# Reshaping a nanobody against a GK1464-like protein

We start with a nanobody whose binding loops lay across a largely helical face of its target, a GK1464-like domain-containing protein from Bacillales. Every structure and binding outcome here was computed rather than measured.

The target: MDFISREAIIREMTESLPSMIDQYELEDIGVFEEEGEDDRYYFGFTIRKNGDVYMIHQPFKKNHEGKLAPIDSKWVIECDEGDSTGYNNLDDVFDYIKEGIKH

The starting nanobody: QWQLVESGGGLVQAGGSLRLSCTASGFTFRLYAMGWYRQTAGNEREWVAFITSVGRTEYADSVEGRFTISRDNAKNTVYLQMNSLKPEDTAVYYCAAGDFLFAAFGEPDYWGQGTPVTVSS

Numbering is sequential along each chain, and changes are always the binder's. In CDR1, Thr28 hydrogen-bonded to the target's Asp91, and Leu31 rested against a helix. In CDR2, Arg56 paired with the target's Glu12 and Glu15. In CDR3, Phe100 sat among the target's Glu12, Met13, Phe45 and Trp75, while Phe105 covered a hydrophobic patch. This design was our first incumbent, the best so far.

## Asn for Arg56, Gly for Asp99

With asparagine in place of Arg56 and glycine in place of Asp99, the binder was predicted to bind worse. Arg56 had formed salt bridges with the target's Glu12 and Glu15, while Asp99 had grazed its Gln58 and Trp75. The new pose was uncertain, but losing the positive charge plausibly contributed.

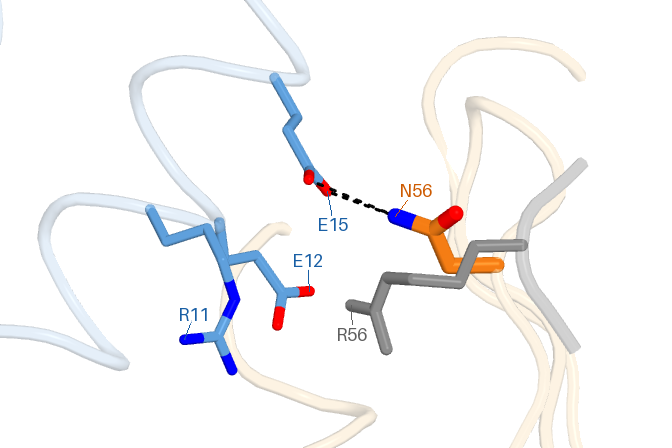
Asparagine (orange) in place of Arg56 (gray), with target Arg11, Glu12 and Glu15 (blue). Throughout, dashed lines are the polar contacts of just the one model drawn; the discussion ignores those that don't recur across predictions.

## Ile for Leu31, Val for Phe105

For the variant with isoleucine in place of Leu31 and valine in place of Phe105, predicted binding strength roughly persisted. Position 31 traded the target's Met20 for Leu90. The smaller valine kept only the target's Pro70, losing partners including Ile4, Ile9 and Phe60, so that broad coverage seemed dispensable. The incumbent stayed.

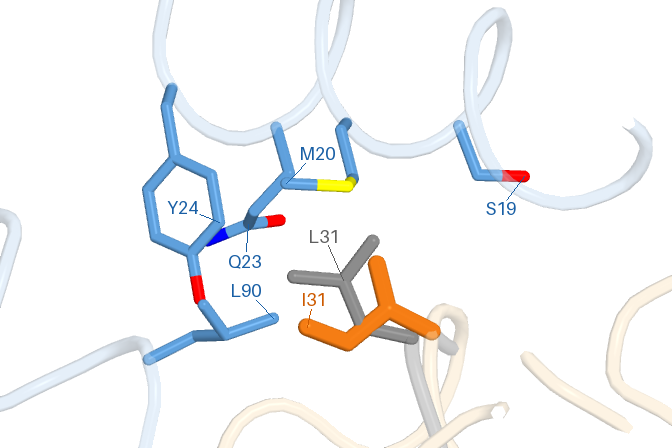
Isoleucine in place of Leu31, with target Met20, Tyr24 and Leu90.

## Ser for Arg30, Asn for Ser53

Given serine in place of Arg30 and asparagine in place of Ser53, the complex was expected to be about as stable as before. Both original residues had only brushed the target near Ser19, suggesting minor roles, though the variant's placement was unclear. Neither change was kept.

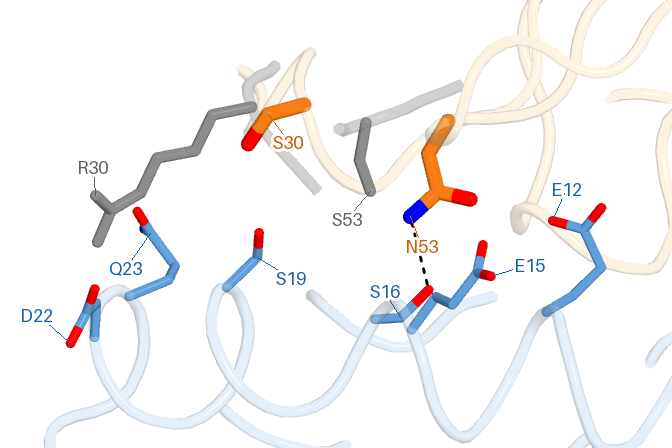
Serine in place of Arg30 and asparagine in place of Ser53, with target Ser16, Ser19 and Asp22.

## Lys for Tyr32 and Leu101

With lysine in place of both Tyr32 and Leu101, the binder was predicted to bind better. Tyr32 had skimmed the target's Asn89, whereas Lys32 formed a salt bridge with its Asp91. Position 101 left the target's Phe60 and used its own backbone to hydrogen-bond to Glu12. The binder's Thr28 lost its backbone bond to Asp91. Positive charge probably suited this acidic surface, and both lysines entered the new incumbent.

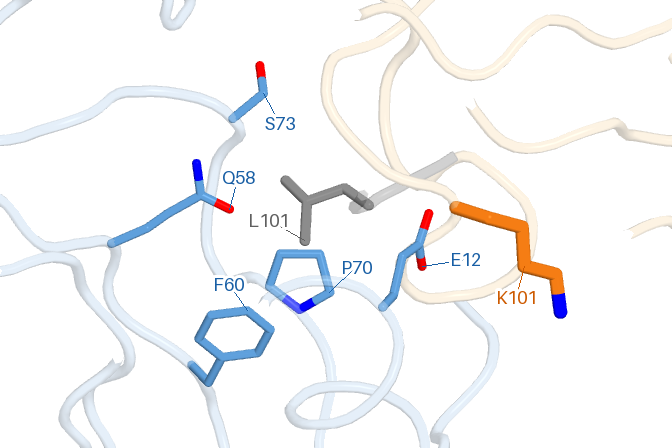
Lysine in place of Leu101, with target Glu12 and Phe60.

## Pro for Ala103, Phe for Ala104

For proline in place of Ala103 and phenylalanine in place of Ala104, computed binding strength shrank. Neither alanine had touched the target consistently, and no reliable pose emerged, so contacts did not explain the loss.

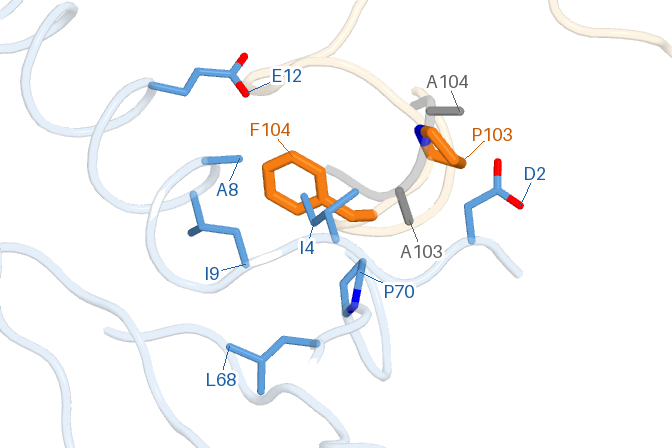
Proline in place of Ala103 and phenylalanine in place of Ala104, overlaid on the earlier pose, with target Ile4 and Pro70.

## Ala for Asp99, Met for Phe100

Once the binder acquired alanine in place of Asp99 and methionine in place of Phe100, the modelled complex was less stable. Asp99 had hydrogen-bonded to the target's Trp75 and Leu90 backbone, and Phe100 had nestled against its Phe45 and Trp75. The new geometry was unresolved, but losing either the carboxylate or the ring could have mattered.

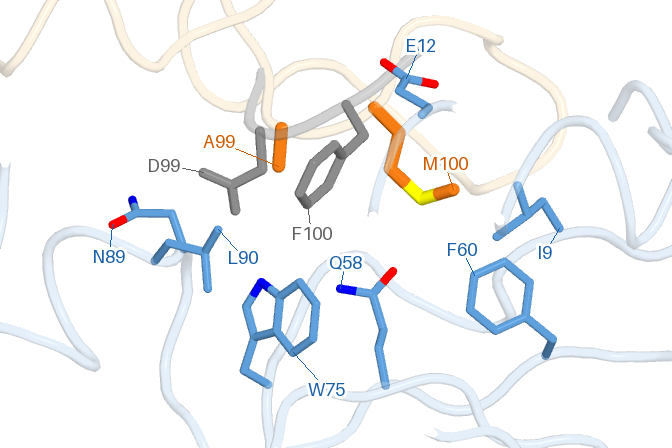
Alanine in place of Asp99 and methionine in place of Phe100, overlaid on the earlier pose, with target Trp75 and Leu90.

## Tyr for Asp109, Lys for Tyr110

With tyrosine in place of Asp109 and lysine in place of Tyr110, the binder was expected to bind worse. Asp109 had leaned on the target's Asn89, and Tyr110 had hydrogen-bonded to its Asn89 and Asp91. Lysine perhaps could not reproduce those bonds, though its position was uncertain.

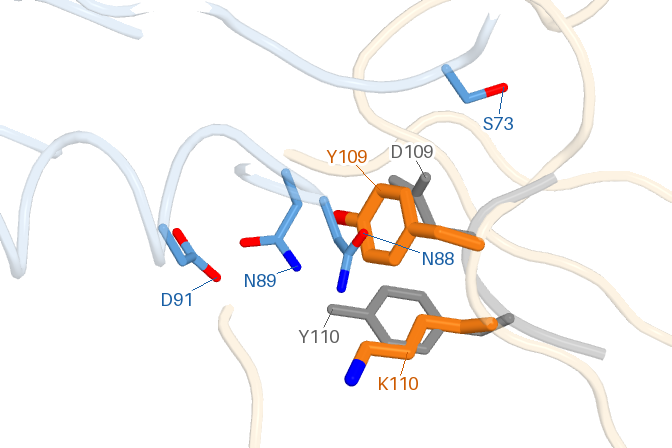
Tyrosine in place of Asp109 and lysine in place of Tyr110, with target Asn89 and Asp91.

## Tyr for Lys32, Leu for Phe100

For tyrosine in place of Lys32 and leucine in place of Phe100, predicted binding strength fell sharply. This removed the charge paired with the target's Asp91 and the ring against its Met13, Phe45 and Trp75. Both may have counted, although no dependable pose showed what replaced them.

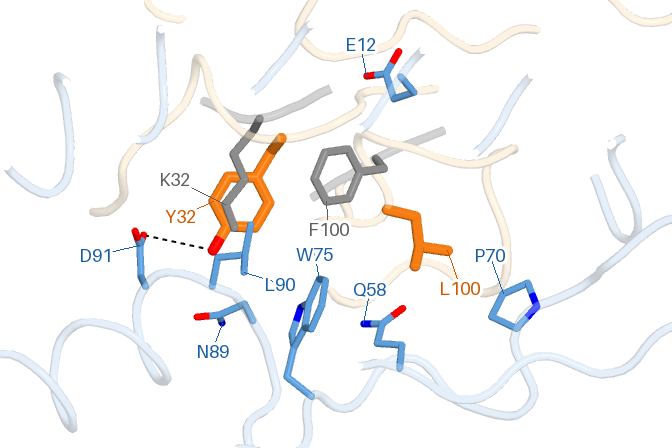
Tyrosine in place of Lys32 and leucine in place of Phe100, with target Trp75 and Asp91.

## Ser for Gly98, Pro for Ala103

Given serine in place of Gly98 and proline in place of Ala103, the computed complex was far less stable. Neither original residue had held a lasting target contact, and the new pose was doubtful. Glycine may have allowed a backbone turn that serine resisted, but contacts offered no answer.

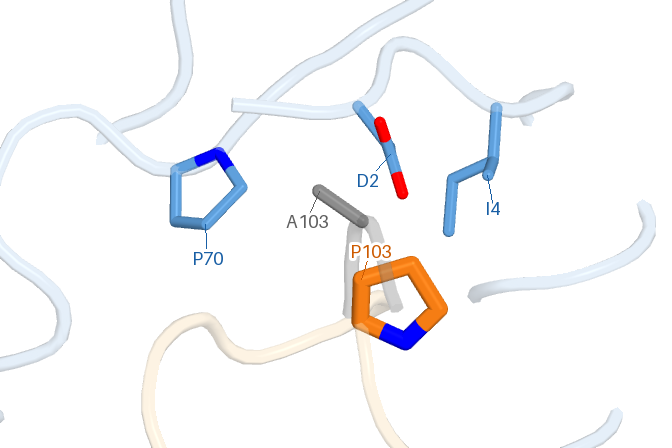
Proline in place of Ala103, with target Asp2, Ile4 and Pro70.

## Leu for Phe100 and Phe102

With leucine in place of both Phe100 and Phe102, the binder was predicted to bind worse. Phe100 had met the target's Phe45 and Trp75, and Phe102 its Ile4, Ile9 and Phe60. The leucines could not be placed reliably; perhaps hydrophobicity alone was no substitute for broad, flat rings.

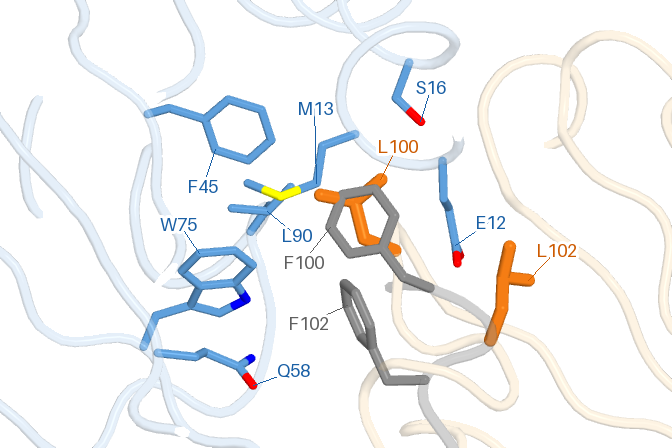
Leucine in place of Phe100 and Phe102, with target Met13, Phe45 and Trp75.

## Thr for Ser53, His for Phe100

For threonine in place of Ser53 and histidine in place of Phe100, modelled binding strength shrank greatly, leaving the pose unsettled. Ser53 had scarcely reached the target's Ser16. The likelier cause was therefore histidine, a smaller, more polar ring for the hydrophobic site around the target's Met13 and Phe45.

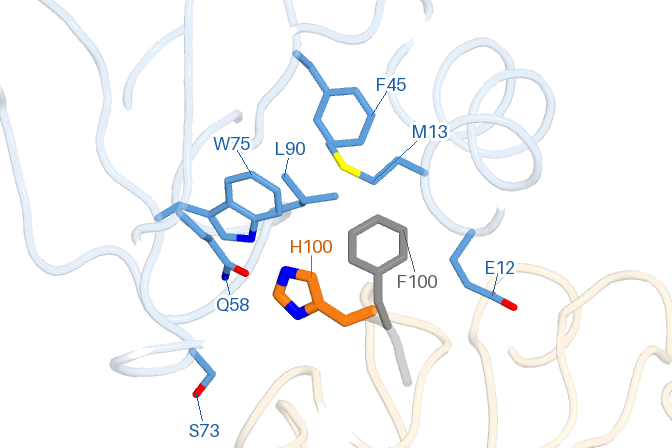
Histidine in place of Phe100, with target Met13, Phe45 and Trp75.

## Arg for Phe27, Asp for Tyr110

Once the binder acquired arginine in place of Phe27 and aspartate in place of Tyr110, the predicted complex was far less stable. Phe27 had grazed the target's Asp91, while Tyr110 had bonded to it and Asn89. Aspartate may have exchanged hydrogen bonding for charge repulsion, though the arrangement remained unclear.

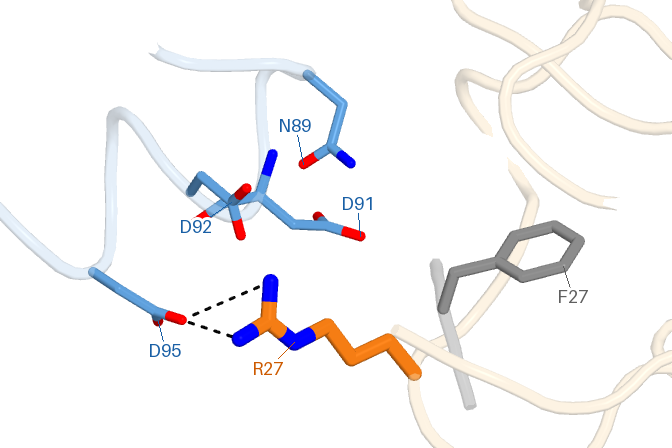
Arginine in place of Phe27, with target Asn89 and Asp91.

## Pro for Leu31 and Ala103

With proline in place of both Leu31 and Ala103, the binder was predicted to bind far better. Pro31 kept the target's Ser19 and Gln23 but released Tyr24, which now touched the binder's Thr28 and hydrogen-bonded to its Lys32. The binder's Arg30 lost a hydrogen bond to Gln23, and position 103 still lacked a steady contact.

Proline restricts the backbone and may have settled CDR1. Pro103 had appeared in losing variants, which pointed toward Pro31, but neither was tested alone. Both joined the incumbent.

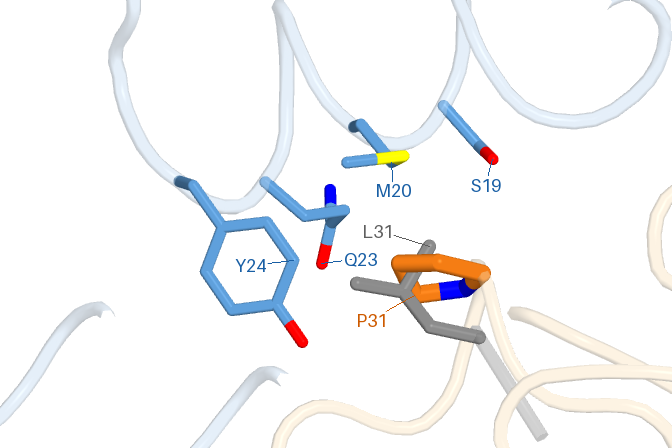
Proline in place of Leu31, with target Ser19, Gln23 and Tyr24.

## Leu for Thr28, Val for Asp99

For leucine in place of Thr28 and valine in place of Asp99, expected binding strength dropped steeply. Thr28 had hydrogen-bonded to the target's Asp91, and Asp99 to its Leu90 backbone. No trustworthy pose emerged, but hydrocarbon side chains cannot make those bonds, which probably contributed.

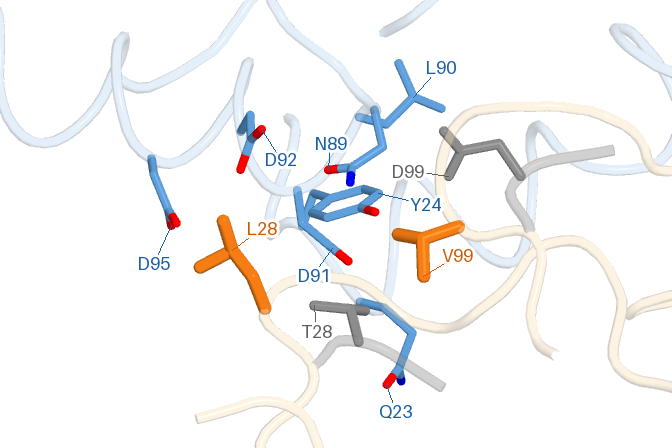
Leucine in place of Thr28 and valine in place of Asp99, overlaid on the earlier pose, with target Leu90 and Asp91.

## Trp for Lys101, Gly for Ala104

Given tryptophan in place of Lys101 and glycine in place of Ala104, the modelled complex was less stable. Lys101 had lain against the target's Glu12, despite nearby Arg11, whereas tryptophan hardly reached it. Position 104 stayed peripheral, and the binder's Phe102 gained contact with the target's Ile4 and Glu12. Lost charge attraction or a looser loop may have outweighed that gain.

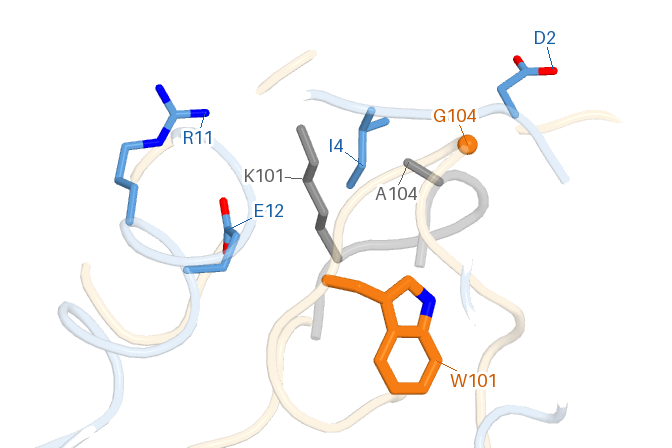
Tryptophan in place of Lys101 and glycine in place of Ala104, with target Ile4 and Glu12.

## Ile for Ser53, Leu for Arg56

With isoleucine in place of Ser53 and leucine in place of Arg56, the binder was predicted to bind far worse. Ser53 had made only glancing contacts, but Arg56 had bridged the target's Glu12 and Glu15. Although the pose was uncertain, a neutral residue at 56 again seemed costly.

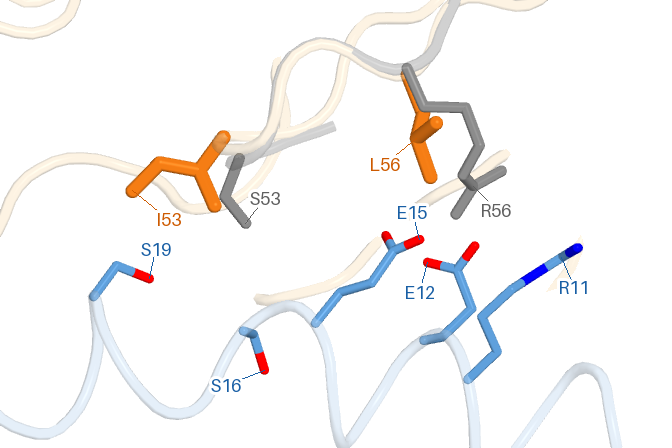
Isoleucine in place of Ser53 and leucine in place of Arg56, overlaid on the earlier pose, with target Glu12 and Glu15.

## What this target wants

The best design carried Pro31, Lys32, Lys101 and Pro103. It was predicted to bind far better than the start, with moderate confidence in its interface.

Its sequence: QWQLVESGGGLVQAGGSLRLSCTASGFTFRPKAMGWYRQTAGNEREWVAFITSVGRTEYADSVEGRFTISRDNAKNTVYLQMNSLKPEDTAVYYCAAGDFKFPAFGEPDYWGQGTPVTVSS

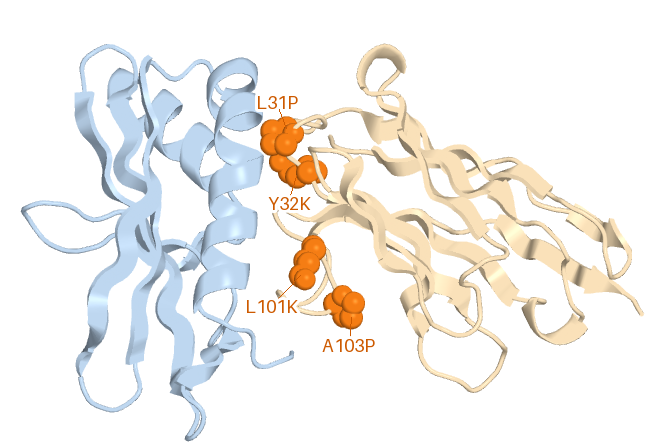
The final complex, with the target pale blue, the binder pale orange and changed side chains as orange spheres.

So what should we take away? The predictions favored a hydrophobic anchor surrounded by polar partners. Phenylalanine at 100 met the target's Met13, Phe45 and Trp75. The binder's positive Lys32 faced the target's Asp91, while Arg56 and Lys101 faced the acidic patch around its Glu12. The binder's Thr28, Asp99 and Tyr110 supplied hydrogen bonds along the target's Asn89 to Asp91, and prolines at 31 and 103 were favored together.

The predictions tolerated smaller side chains at binder positions 30 and 105. They argued against replacing Phe100, neutralizing Arg56, or stripping away those hydrogen bonds. Because changes always came in pairs, each single-position preference remains an inference.